# Substitutions in a minibinder against a DNA ligase BRCT domain

The starting design was a helical minibinder of 71 residues, modelled with its second and third helices lying against the BRCT domain of DNA ligase from Acidithiobacillus ferrooxidans. All structures and binding outcomes here were computed, and none was measured.

Target sequence: QKGGRFQGMTLVLTGALDNMTREEAKTAIENAGGKVSGSVSAKTSYVVVGKDPGSKAEKAAKLGVKQLTEAQFLAMFSEKE

Starting design: SMYEREYMRLLTIKMEETAAERKRNGLPVREHDLDNAVDGIMAKFAPLLSEDAGNRIYDLVVKRVLRKANQ

In silico complex, binder last:
């Protein structure tokens, strides 16, 4: 997909999402040109943090990787502006 | 590779143990429970595998365990 919202970006999911399954989130990211990884690295663009997250959120903080709440993640798909 | 086989083995063992424990306690088996349980294994293997290989193996194991747990 050309020029999608997450084109060239790698995202990591941690914790439980309220408004979608992990599969739905992965599909949405991939449809927007992104890639989903199981591990956080310095090259990770965002970590989407749901409820009861594992250690990936702490690793994101240590590496300076931006963390998104589920609401912030969903807002990035907004067509407004 | 040897790391890929060991990763698959360890993920499978831990995810199946976690699923079985949750079922014994009358709790639902959900992907984030399995993901949280294997955080340490994934961290250990992250420098030993390509990102693509690690993601492929994780996805294969988690889907297999969830399918089995929900039968």
């Amino acid at each position: 997909q050309k020029g999608g919202r997450f084109q060239g970006m790698t995202l990591v999911l941690t914790g439980a999402l309220d408004n979608m399954t992990r599969e739905e989130a992965k599909t949405a990211i991939e449809n927007a040109g992104g890639k989903v990884s199981g591990s956080v690295s310095a090259k990770t663009s965002y970590v989407v943090v749901g409820k009861d997250p594992g250690s990936k959120a702490e690793k994101a903080a240590k590496l300076g990787v931006k963390q998104l709440t589920e609401a912030q993640f969903l807002a990035m798909f907004s067509e407004k502006e | 590779s040897m790391y890929e086989r060991e990763y698959m083995r360890l993920l499978t063992i831990k995810m199946e143990e976690t699923a079985a424990e949750r079922k014994r306690n009358g709790l639902p088996v959900r992907e984030h429970d399995l993901d949280n349980a294997v955080d340490g294994i994934m961290a250990k293997f992250a420098p030993l595998l390509s990102e693509d290989a690690g993601n492929r193996i994780y996805d294969l194991v988690v889907k297999r365990v969830l399918r089995k747990a929900n039968q």

On binder helix 2, E31 and D35 leaned on target R22, and D35 formed salt bridges to target R22 and K56. Binder H32 covered target G15 and A16, while binder N36 and D39 hydrogen-bonded to the target backbone at D52, G54 and S55.

On helix 3, binder E51 and N55 met the target strand around S37. Binder D52, D59 and K63 paired with target K35, K26 and E23, respectively.

## Round 1: D35Y

In predicted binding, D35Y was a step backward from the starting design. The aspartate on helix 2 had bridged target R22 and K56, whereas the tyrosine variant could not be placed reliably. A neutral ring was probably a poor substitute for a carboxylate between positive side chains.

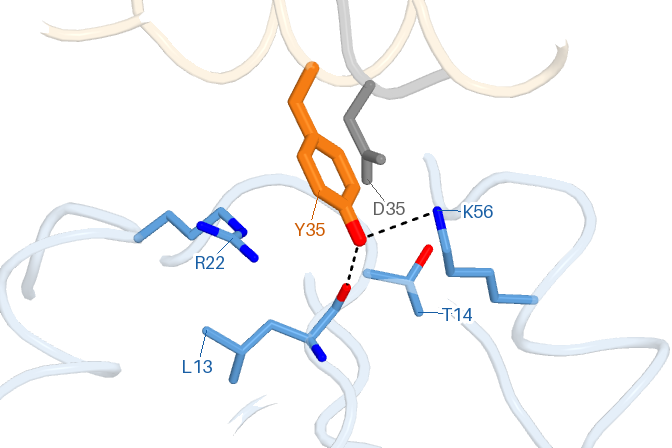
D35Y, with the old side chain in gray, the new one in orange, and target L13, T14, R22 and K56 in blue. In every panel, a dashed line is a polar contact in that particular model; the text goes by what most predictions agree on, which may be fewer bonds.

## Round 2: D35E

The modelled interaction of the D35E variant lost strength against the start. Glutamate preserved the charge that had paired with target R22 and K56, yet gave no dependable pose. This suggested that the reach of the side chain mattered as well as its charge.

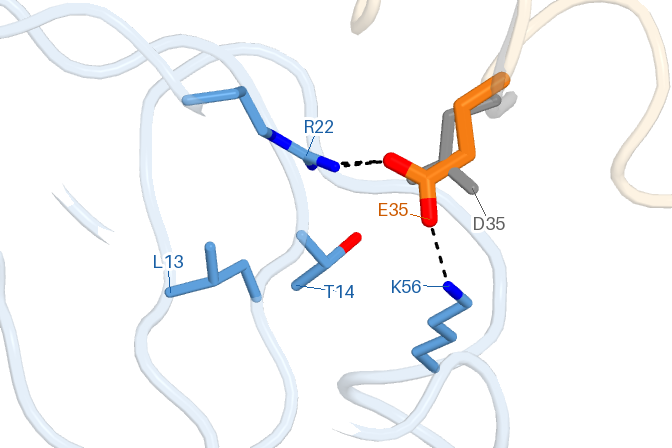
D35E beside target L13, T14, R22 and K56.

## Round 3: K63F

Once K63F was introduced, the design was predicted to bind more weakly. Phenylalanine could not replace the salt bridge from this helix 3 lysine to target E23. That loss was the likely cause, although the variant's placement was too uncertain to show what the ring did.

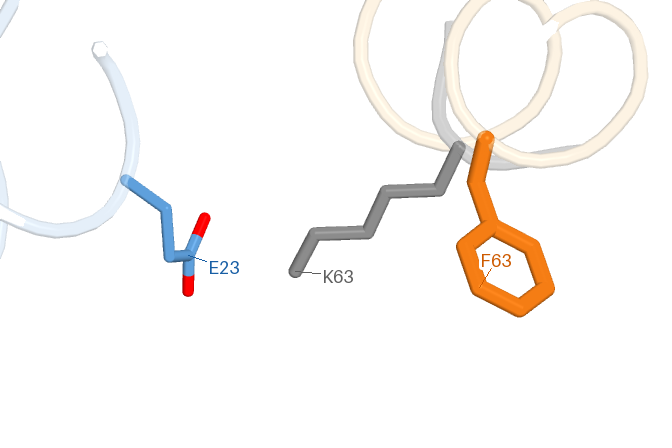
K63F near target E23.

## Round 4: D35L

For computed binding, D35L was a large step backward from the start. Leucine branches much as aspartate does, but had no charge to offer target R22 and K56, and no trustworthy arrangement emerged. Shape alone appeared insufficient here.

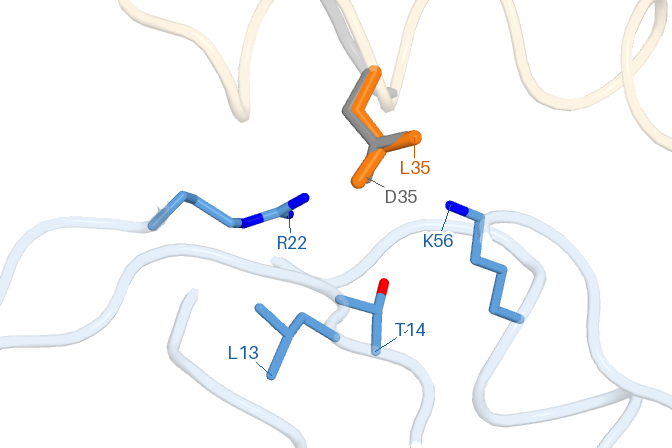
D35L, laid onto the earlier design's pose, with target L13, T14, R22 and K56.

## Round 5: N55E

The N55E variant roughly kept the predicted strength of the starting design. On helix 3, asparagine had rested on target S37 and hydrogen-bonded to the backbone of target V36 and G38. Glutamate instead formed a salt bridge to target K26.

Elsewhere, binder E31 gained a salt bridge to target R22, and binder E51 lost its hydrogen bond to target S37. The exchanges seemed to cancel, and the substitution was not kept.

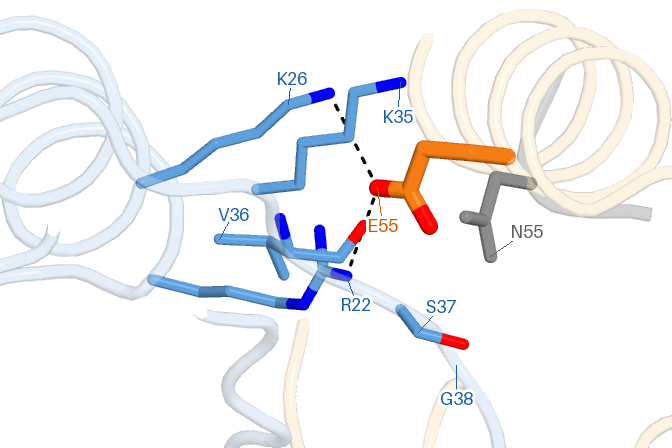
N55E among target R22, K26, K35, V36, S37 and G38.

## Round 6: Y58Q

With Y58Q, the design became a weaker binder in the prediction. The helix 3 tyrosine had only grazed target R22, and the glutamine variant had no reliable pose, so the contacts did not explain the loss.

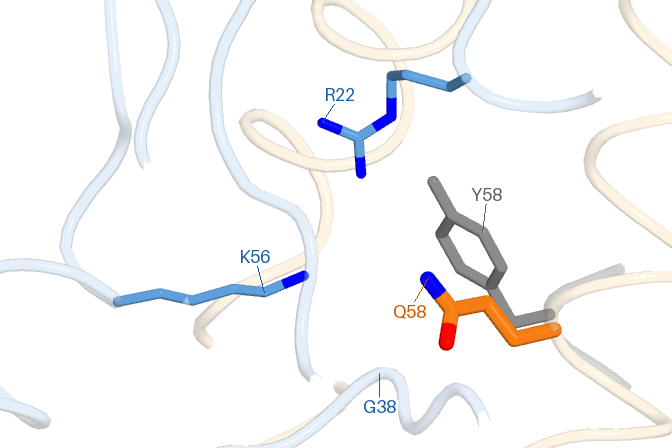
Y58Q with target R22, G38 and K56.

## Round 7: D33K

In predicted binding, D33K was an improvement over the start. The aspartate on helix 2 had made no lasting contact with the target, whereas lysine formed a salt bridge to target D52. A longer, positive side chain apparently suited this acidic spot on the loop. The variant became the best design so far.

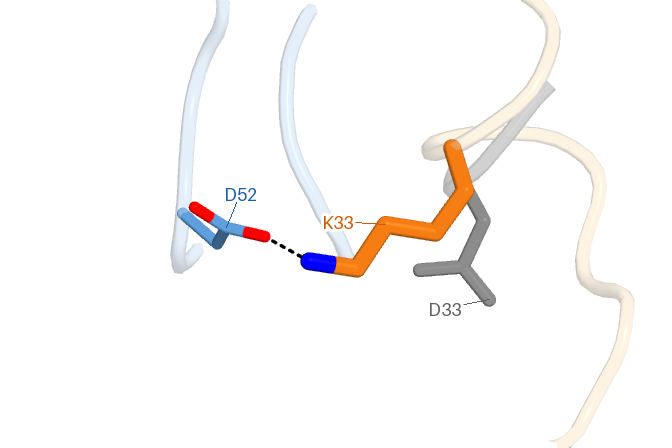
D33K beside target D52.

## Round 8: M42Q

The modelled interaction gained strength when M42Q was added to D33K. Like methionine, glutamine sat against target G38 from helix 2, but its amide also hydrogen-bonded to target K56. Adding a polar contact while preserving the packing probably accounted for the gain. D33K+M42Q was carried forward as the best design so far.

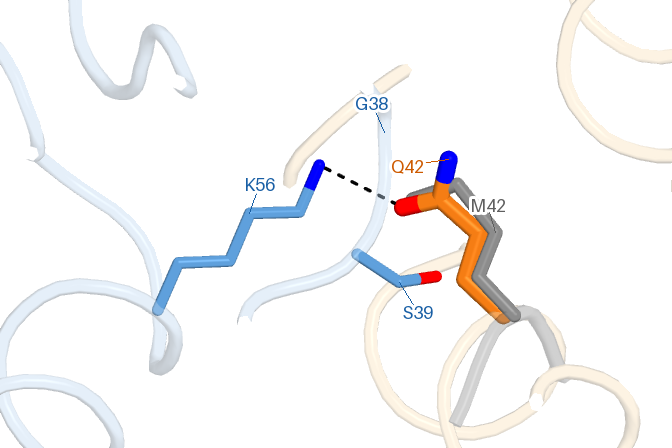
M42Q with target G38, S39 and K56.

## Round 9: H32E

Once H32E was introduced, the binder was predicted to be neither tighter nor weaker. In the best design so far, this helix 2 histidine lay against target G15, A16 and D52. Glutamate stayed on target G15 and A16 and gave up D52 at little apparent cost. Histidine was retained.

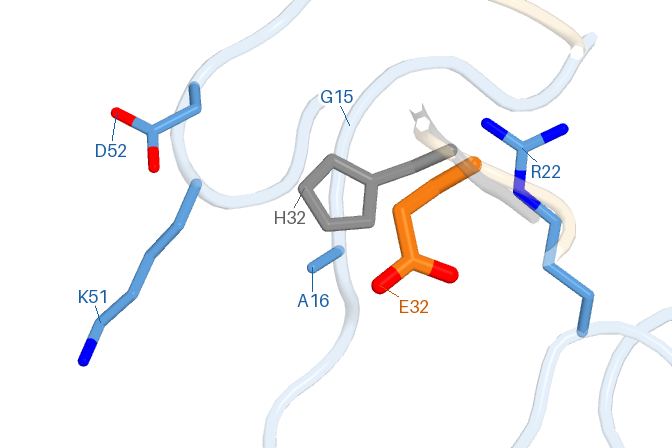
H32E against target G15, A16, R22, K51 and D52.

## Round 10: E31D

In computed binding, E31D fell far behind the best design so far. Glutamate had lain against target R22, but aspartate held no steady contact, and binder D35 also lost its salt bridge to target K56. The shorter acid seemed unable to reach the arginine, with consequences one turn along helix 2.

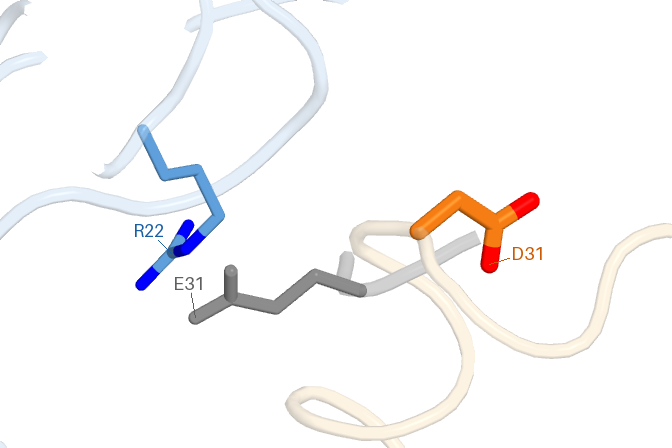
E31D near target R22.

## Round 11: H32L

The H32L variant lost a great deal of predicted strength against the best design so far. Histidine had covered target G15, A16 and D52, while the leucine variant could not be positioned with confidence. A branched hydrocarbon may have been a poor match for the polar backbone of these loops.

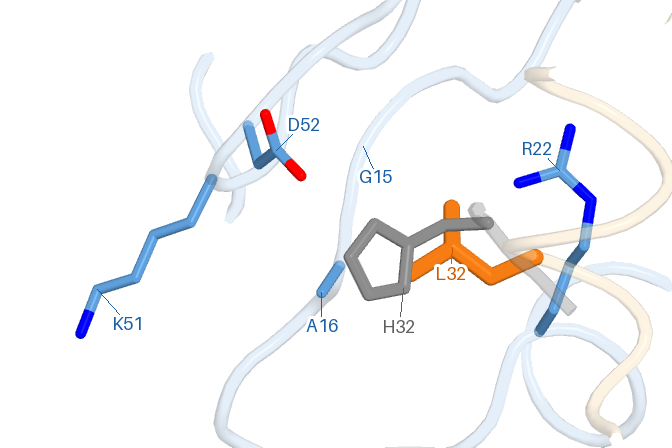
H32L with target G15, A16, R22, K51 and D52.

## Round 12: Q42I

With Q42I in place, the design was expected to bind far more weakly. Isoleucine could not make glutamine's hydrogen bond to target K56, and the pose was uncertain. Methionine had also lacked that bond, so branching close to the backbone may have imposed a further cost beside target G38.

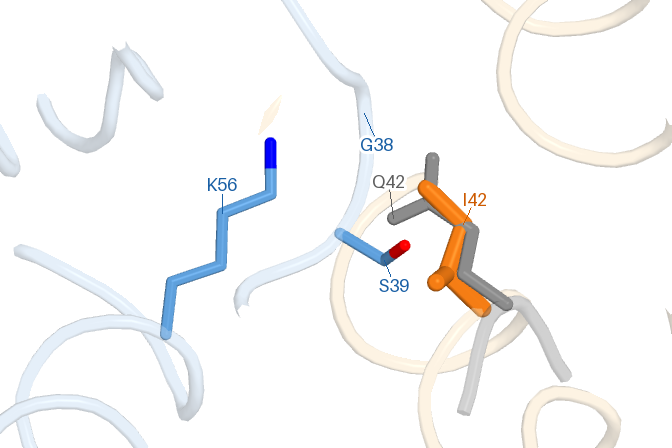
Q42I beside target G38, S39 and K56.

## Round 13: E31S

For predicted binding, E31S was a large step backward from the best design so far. Serine lost the packing against target R22, and the bridge from binder D35 to target K56 disappeared again. Binder R30 gained a salt bridge to target E23 but also approached the like charge of target R22. Together with E31D, this pointed to a need for glutamate's length.

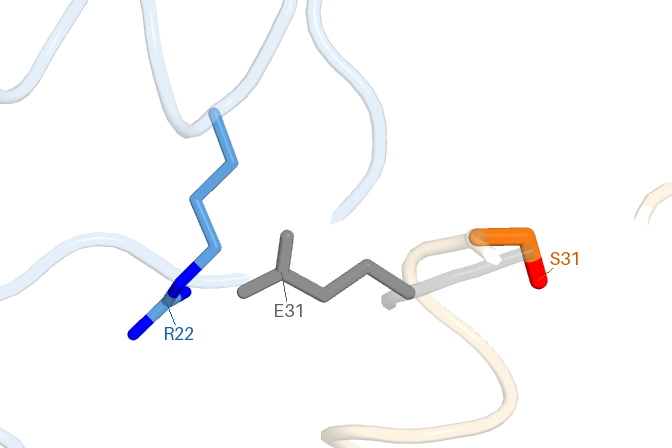
E31S near target R22.

## Round 14: H32R

The computed interaction of the H32R variant was much weaker than that of the best design so far. No credible pose replaced histidine's fit against target G15, A16 and D52. A long, positive side chain might have been unwelcome near target R22 and K51, which would agree with the tolerance for glutamate.

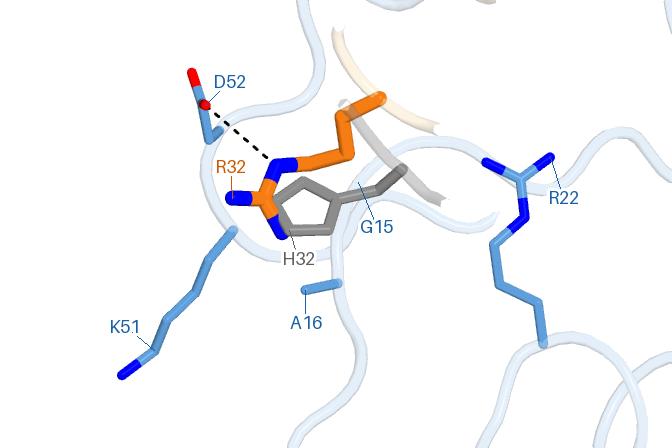
H32R among target G15, A16, R22, K51 and D52.

## Round 15: D52L

Once D52L was introduced on helix 3, the binder became weaker in the model. Binder D52 had paired with target K35, whereas leucine found no regular partner. Binder E31 gained a salt bridge to target R22, but this apparently did not repay the loss.

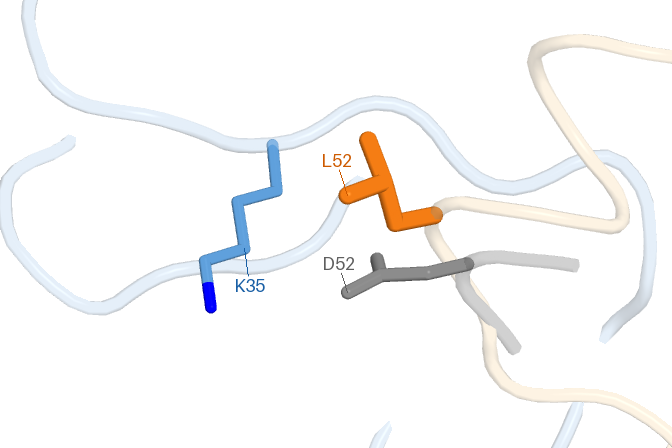
Binder substitution D52L beside target K35.

## Round 16: D39E

In modelled binding, D39E was a step down from the best design so far. Glutamate preserved the hydrogen bonds from helix 2 to target S55 and its backbone, and lay against target G54, S55 and K56. However, aspartate's salt bridge to target K56 was gone, and binder N36 no longer rested on target G54. The extra methylene probably disturbed a close fit at the start of this target helix.

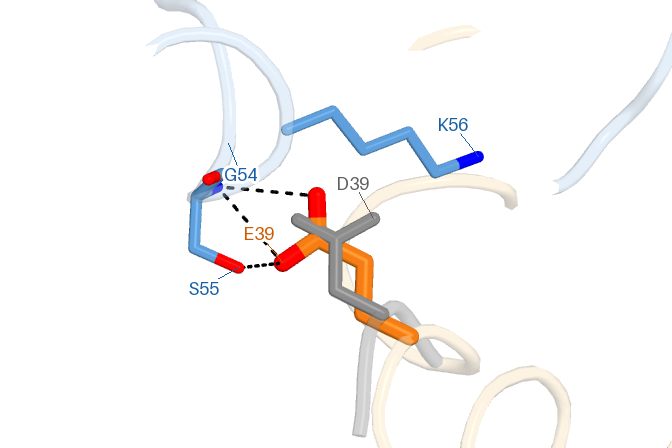
D39E with target G54, S55 and K56.

## Round 17: H32N

The H32N variant lost predicted strength against the best design so far. Asparagine stayed on target G15 and A16 but left target D52, as glutamate had done without penalty. This time binder D52 also lost its salt bridge to target K35. That may have contributed, though the local contacts did not explain the difference.

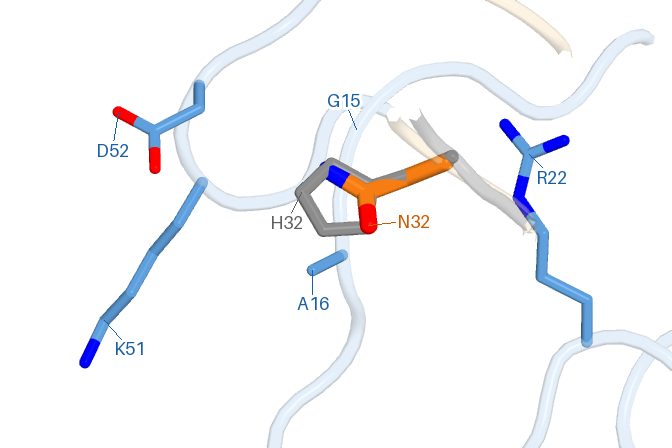
H32N against target G15, A16, R22, K51 and D52.

## Round 18: E51I

Once E51I was introduced, the design was predicted to be a far tighter binder. Isoleucine on helix 3 kept the packing against target S37 without glutamate's hydrogen bond. Binder E31 gained a salt bridge to target R22, while binder N55 lost its hydrogen bond to the backbone of target G38.

A compact nonpolar side chain may have covered the strand more favorably than a carboxylate, but the contacts alone did not explain so large a gain. D33K+M42Q+E51I became the best design so far.

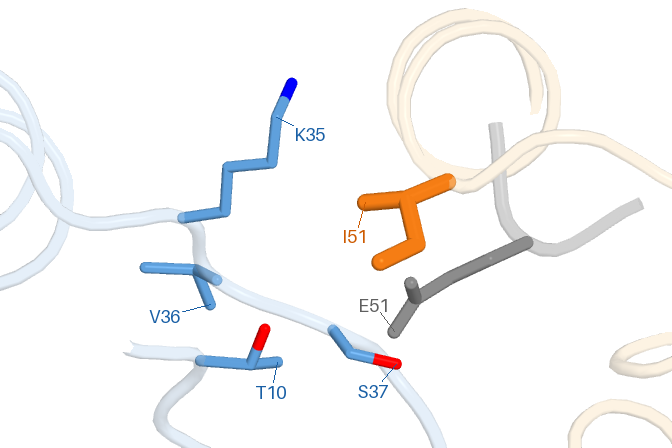
E51I beside target T10, K35, V36 and S37.

## Round 19: D35W

In predicted binding, D35W was a large step backward from the best design so far. Tryptophan lay against target L13, R22 and K56 but forfeited aspartate's salt bridges. Binder D59 switched its salt bridge from target K26 to R22, and binder N55 and Y58 settled against target K26 and R22, respectively. Added packing seemed unable to replace a well-placed negative charge.

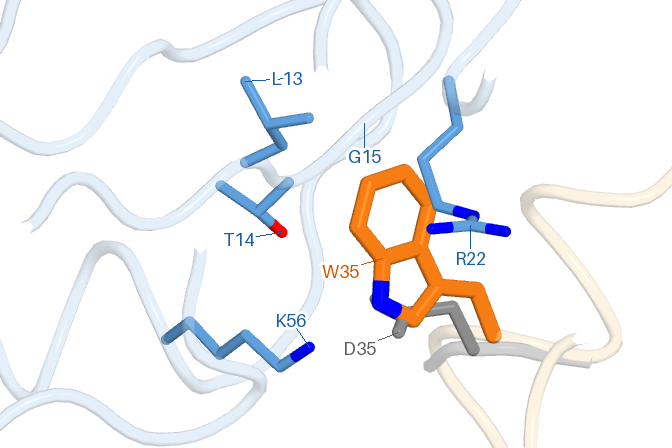
D35W among target L13, T14, G15, R22 and K56.

## The final design

The best design overall was D33K+M42Q+E51I. It was predicted to bind far better than the start, and its interface was modelled with confidence.

Final sequence: SMYEREYMRLLTIKMEETAAERKRNGLPVREHKLDNAVDGIQAKFAPLLSIDAGNRIYDLVVKRVLRKANQ

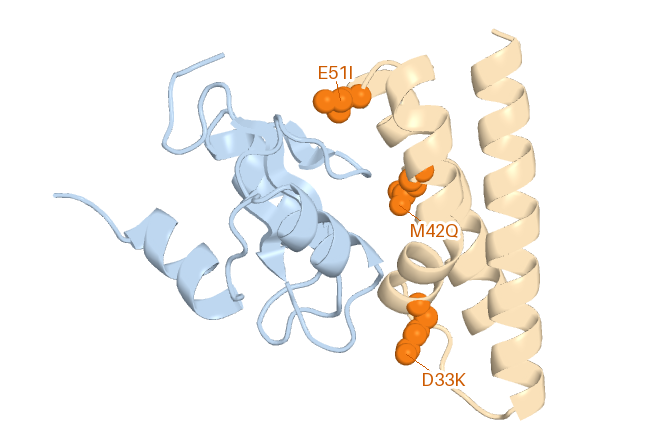
The whole final complex, with the target in pale blue, the binder in pale orange, and the side chains that differ from the start as orange spheres.

## What this target wants from a binder

The predictions favored acids of the right length on helix 2, facing target R22 and K56: glutamate at binder position 31 and aspartate at 35 and 39. Even exchanging one acid for the other was unfavorable at each. Glutamine was preferred at 42, where it combined packing with a hydrogen bond, and position 32 accepted histidine or glutamate over target G15 and A16. Lysine was favored over aspartate at 33, although its salt bridge to target D52 was not among the final design's contacts.

On helix 3, the predictions favored nonpolar isoleucine at 51 against target S37, with binder D52 and K63 kept opposite target K35 and E23. Position 55 tolerated asparagine or glutamate, and tyrosine was preferred to glutamine at 58 despite its marginal contact. Binder N36 and D59 also made polar contacts in the final interface, but were never varied.

The largest predicted losses came from shortening binder E31, or from placing leucine or arginine at 32, leucine or tryptophan at 35, or isoleucine at 42. Of the hydrophobic substitutions tried, only the one at 51 helped, and at the other positions the predictions favored keeping the charged or polar side chain.